Side-chain changes in a minibinder against a DUF4440 domain-containing protein

The binder covers a surface of strands and loops, with some helix, on a DUF4440 domain-containing protein from the Terrabacteria group. The binder is a 63-residue minibinder with three helices. All structures and shifts in binding described here are computational predictions, not experimental observations.

Target sequence: MSDIEEIKQIIADVERGFNTNDAALMNKHLAPDAAVVNVVGARLAGLAEIMASSEQGLAGPLRDQYARYVVRDVRFVRPDVALAYKEAYAITADGGPIDSDHTMCALYVLVKENGRWLITARQNTLVPR

Starting binder sequence: RRRTRSERRRLRRNRKNFRKVLEFIRANPKLSAGELFKAIKGNPRMPISDEDIRRALAALFPP

At the start, binder helix 1 runs from the target's acidic D99–D101 loop past L126 to V40, while helices 2 and 3 meet at target P61. The backbone of the binder's tail hydrogen-bonds to target Y69, K86 and N124. Each mutant is made from and compared with the incumbent, the best design so far.

The mutant R3N+R15K+R54E is computed to be neutral and is not carried forward. Binder N3 gives up the salt bridge to target D99, and binder L11 loses its packing on the same loop. K15 still rests on target D101, and E54 on target P61, which suggests that these contacts do not require arginine.

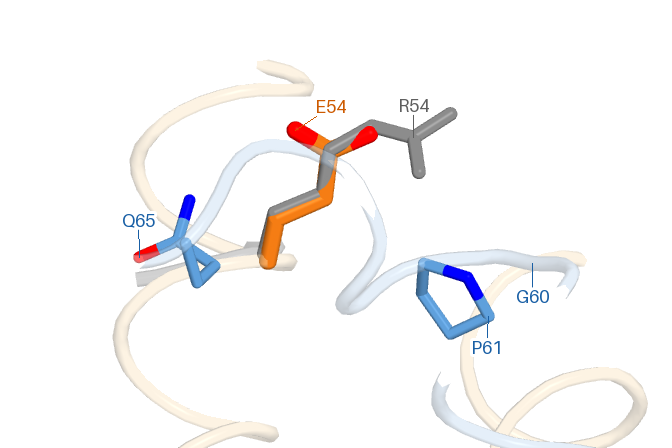
Close-up of R54E with target G60, P61 and Q65, showing the old side chain in gray, the new one in orange and target residues in blue. Each close-up shows one of several predicted models, with close polar atoms joined by dashes; the description keeps to bonds found in a majority of the models.

S32Y is predicted to destabilize the complex and is dropped. Binder S32, in a loop, hydrogen-bonds to target Q56. The mutant cannot be placed reliably on the target, so its contacts are unknown, but a bulky ring may not fit where the small serine makes this bond.

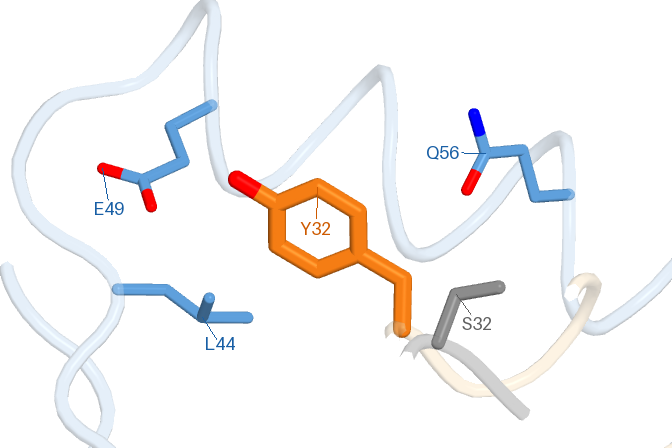
S32Y is shown with target L44, E49 and Q56.

R26E+L60K+F61L is computed to be unfavorable, and the starting design stays. In the incumbent, R26 of helix 1 lies against target V40, while in helix 3 L60 meets target V39 and F61 grazes target L62. New charges beside these valines could be costly, but the mutant has no dependable modelled position, and no single change can be blamed.

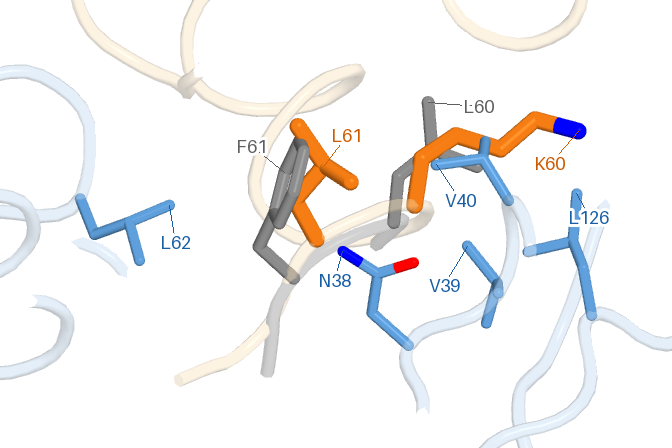
F61L and L60K are shown with target N38, V39, V40, L62 and L126.

P63G, at the binder's C-terminus, leaves predicted stability about the same and is not kept. The backbone retains its hydrogen bond to target K86 and exchanges target Y69 for Y108, while binder I25 loses contact with target V40. Main-chain bonds need no particular side chain, which may explain the tolerance.

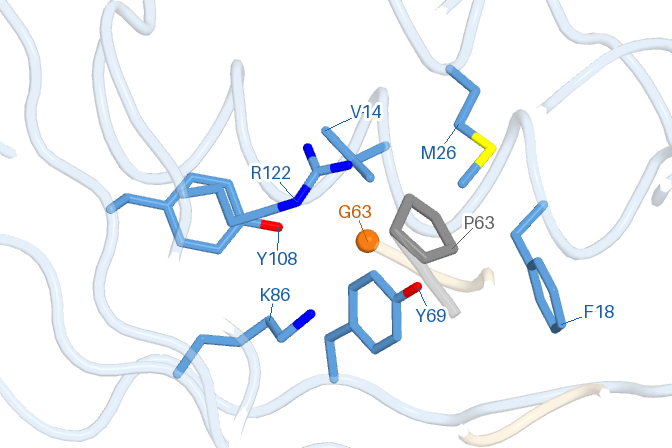
P63G is shown among target V14, F18, M26, Y69, K86, Y108 and R122.

The combination R3E+F18I+L57E is predicted to destabilize the complex and is discarded. It replaces the salt-bridge partner of target D99, the helix 1 ring that lies on target H102 and L126, and a helix 3 leucine that covers target P61. Charge repulsion and lost nonpolar packing are both plausible causes, but the changes come together and yield no trustworthy binding geometry.

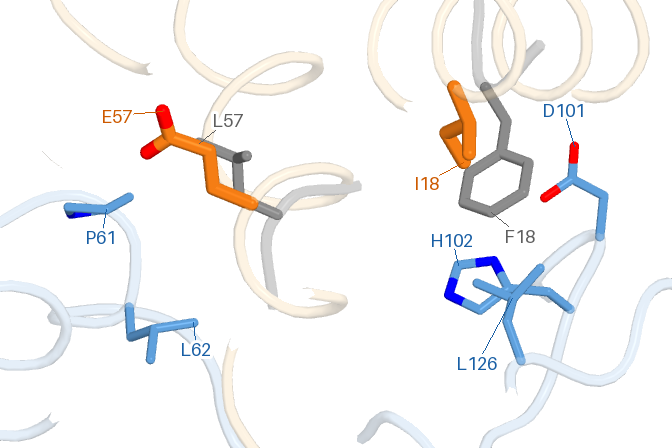
F18I and L57E appear with target P61, L62, D101, H102 and L126.

I25M is computed to be strongly favorable, and this mutant becomes the incumbent. In helix 1, isoleucine contacts target V40, whereas methionine reaches V39 as well. Elsewhere, binder A33 gains packing on target L62 and binder R54 gains hydrogen bonds to the backbone of target P61 and R63, although binder L11 leaves target S100. The longer, unbranched side chain probably fits the valine loop better and may let the other helices settle against the target.

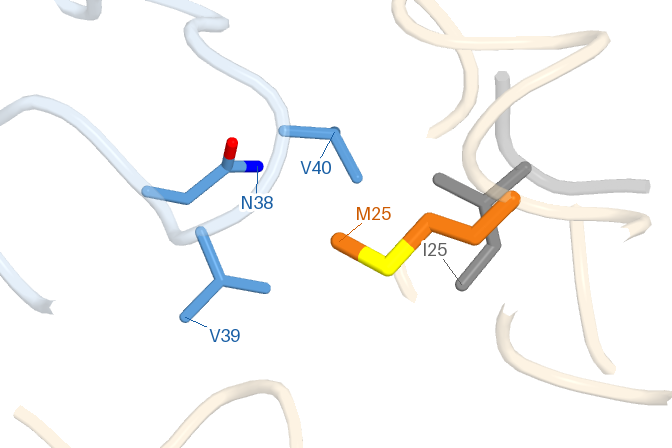
I25M is shown beside target N38, V39 and V40.

With M25 in place, R26K has no appreciable effect on predicted binding, so arginine stays. Both side chains lie against target V40. Valine offers no charged partner, so the contact probably uses the hydrocarbon stem that arginine and lysine share.

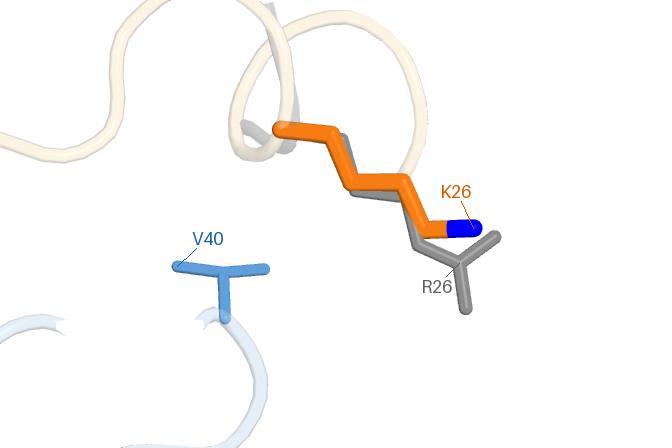
R26K is shown beside target V40.

Shortening a helix 1 side chain with L22V is computed to be unfavorable, and leucine is retained. Binder L22 lightly brushes target V40 and L126, while valine brushes only V40. Binder M25 gains contact with target N38, and binder L60 with target V39, so the contacts do not readily explain the loss. Valine's shorter reach or weaker preference for helices may be responsible.

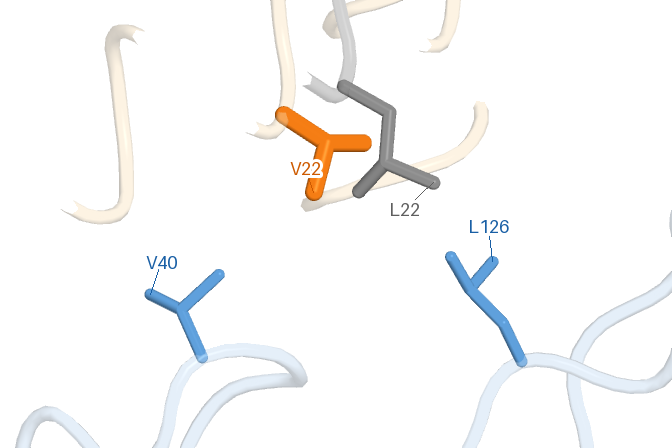
L22V appears with target V40 and L126.

L60V, in helix 3, is predicted to destabilize the complex and is rejected. Valine keeps the leucine's contact with target L126 and adds V39. However, binder M25 loses target V39, and binder R54 loses its bonds to the backbone of target P61 and R63. The branched residue seems to disturb the arrangement that came with I25M, outweighing its own added contact.

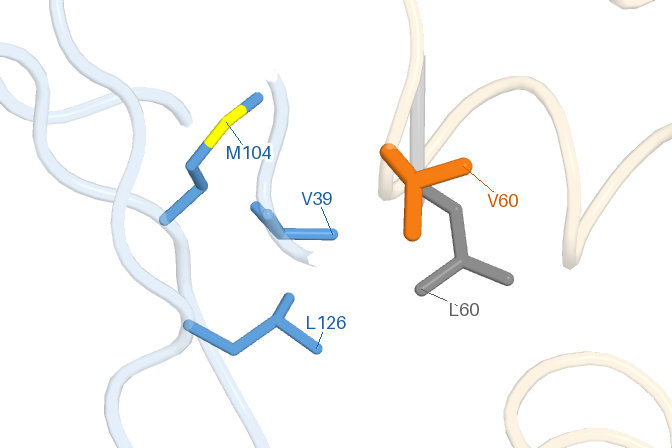
L60V is shown with target V39, M104 and L126.

M25A is computed to be unfavorable, so methionine remains. Alanine only skims target V40, where methionine covers both V39 and V40. Binder L60 picks up target V39 and binder F61 picks up target N38 and V40, but binder R15 loses a salt bridge to target D101. Taken with the isoleucine result, this suggests that position 25 benefits from a long, flexible nonpolar side chain.

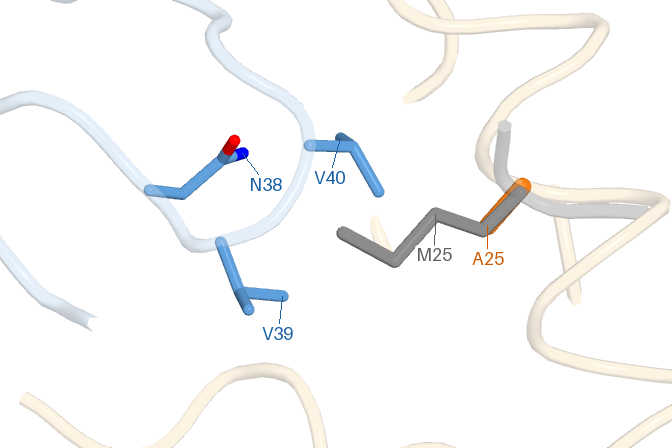
M25A is shown beside target N38, V39 and V40.

R15N is predicted to stabilize the complex and joins I25M in the incumbent. In helix 1, arginine lies against target D101 and forms a salt bridge with it. Asparagine keeps the packing and hydrogen-bonds to both the side chain and the backbone of D101. Binder L11 regains target S100, while binder L60 loses target L126. A short amide may hold this loop more closely than arginine or the earlier lysine can.

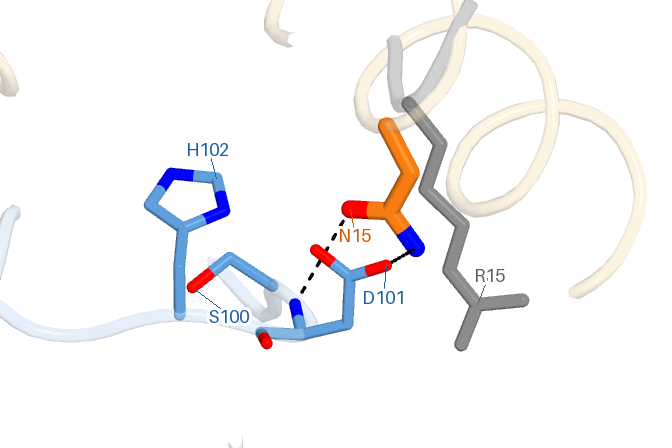
R15N appears with target S100, D101 and H102.

E51K+A59D+P62M is computed to be favorable, and all three changes are carried forward. In helix 3, position 51 has no lasting target contact before or after. Binder A59 hardly reaches target H102 and M104, whereas D59 packs against both and hydrogen-bonds to H102. In the tail, M62 keeps the proline's contacts with target A88 and M104 and its backbone bond to target N124, and extends to target F18, A67 and Y69.

Elsewhere in this mutant, binder L22 gains packing on target L126. Binder N15 loses its bond to the side chain of target D101, and binder M25 and P63 lose packing on target V39 and Y69, respectively. Fuller occupation of a nonpolar pocket and the new bond to histidine are both plausible sources of the gain, but neither is isolated here.

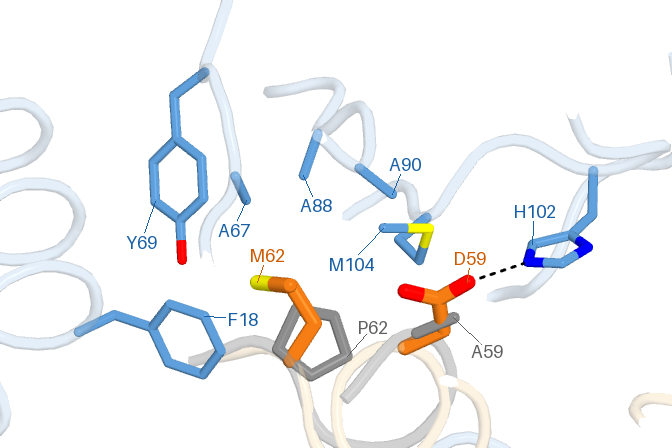
P62M and A59D are shown with target F18, A67, Y69, A88, A90, H102 and M104.

M62L is computed to be neutral, and the incumbent keeps methionine. Leucine holds on to target F18, A67 and M104 and the backbone bond to N124, but no longer contacts Y69 or A88. The backbone of binder P63 gains a bond to target Y108. The pocket appears to accept either of these sizeable nonpolar residues.

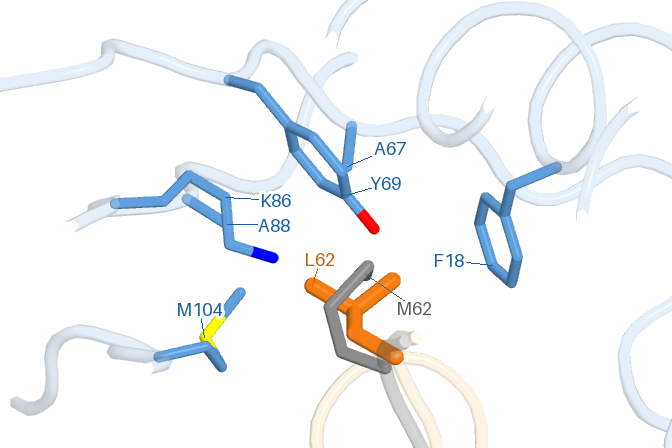
M62L is shown among target F18, A67, Y69, K86, A88 and M104.

The charge reversal R55E neither stabilizes nor destabilizes the predicted complex appreciably, and it is not adopted. From helix 3, arginine hydrogen-bonds to the backbone of target Y66 and lies on target A90 and I98, while glutamate makes only glancing contact with target Q65. The contacts do not explain why this loss costs so little.

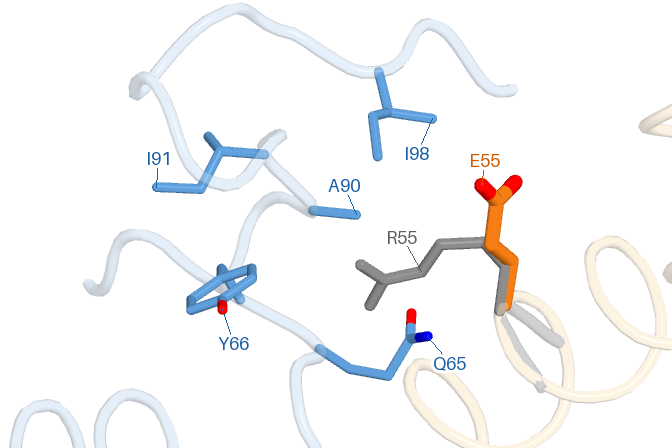
R55E appears with target Q65, Y66, A90, I91 and I98.

Predicted binding is essentially unchanged by R3H, so R3 stays. The salt bridge from the binder's N-terminal loop to target D99 gives way to a faint contact. As with the earlier mutant containing R3N, this suggests that the bridge contributes little.

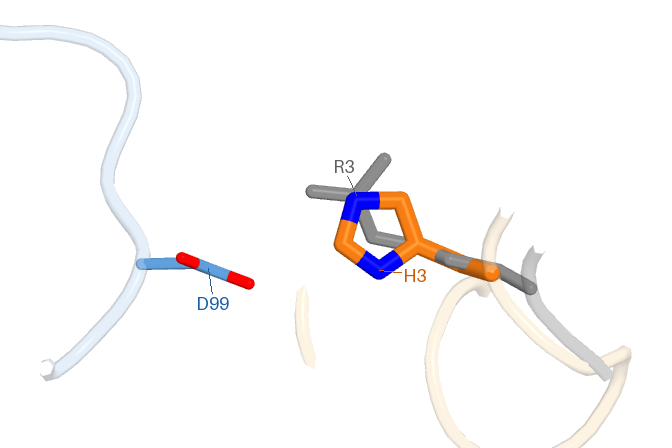
R3H is shown beside target D99.

E35M, in helix 2, is computed to be neutral and leaves the incumbent in place. Glutamate just reaches target Q56, and methionine makes no persistent target contact. A nonpolar side chain presumably gains nothing where it has no surface to cover.

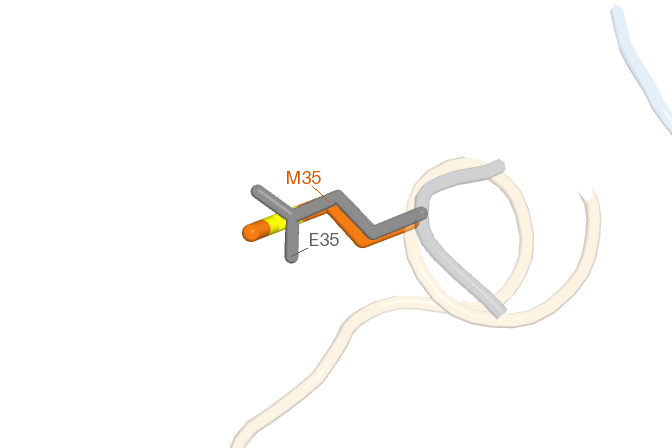
E35M is shown alone, with no target residue near enough to be drawn.

The best design overall carries R15N+I25M+E51K+A59D+P62M. It is computed to be far more favorable than the start, and its interface is predicted with confidence.

Final binder sequence: RRRTRSERRRLRRNNKNFRKVLEFMRANPKLSAGELFKAIKGNPRMPISDKDIRRALADLFMP

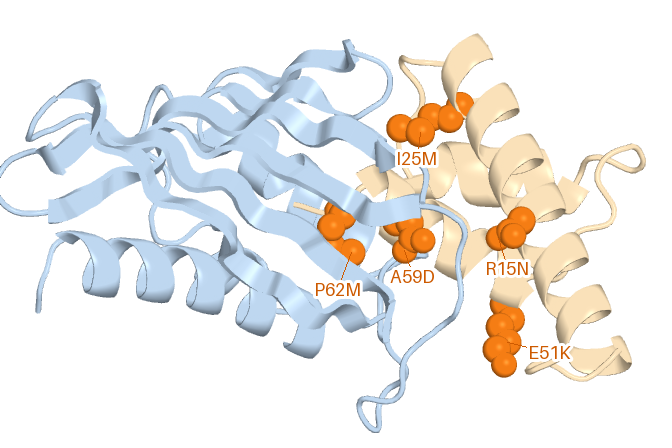
The whole final complex is shown with the target in pale blue, the binder in pale orange and the side chains that differ from the start as orange spheres.

The predictions favor a binder that covers this target's nonpolar patches and places short polar side chains at target D101 and H102. The clearest preferences are a long, flexible methionine at binder position 25, against the target's V39–V40 loop, and asparagine at binder position 15, bonded to the backbone of target D101. Leucine is favored over valine at binder positions 22 and 60. Methionine or leucine at binder position 62 suits the pocket around target F18, A67 and M104, and binder D59 suits target H102, although their benefit is seen only in combination. The tail's backbone adds bonds to target Y69, K86 and N124, while binder F37, R54 and L57 surround target P61.

The predictions argue against alanine or isoleucine at binder position 25 and tyrosine in place of binder S32. Less certainly, because the changes come in groups, they argue against shrinking binder F18 or putting charges at binder L57 and L60. Binder positions 3, 35, 55 and 63 each tolerate a substitution, as position 26 tolerates lysine, so close fit at the main patches appears to matter more than a peripheral salt bridge.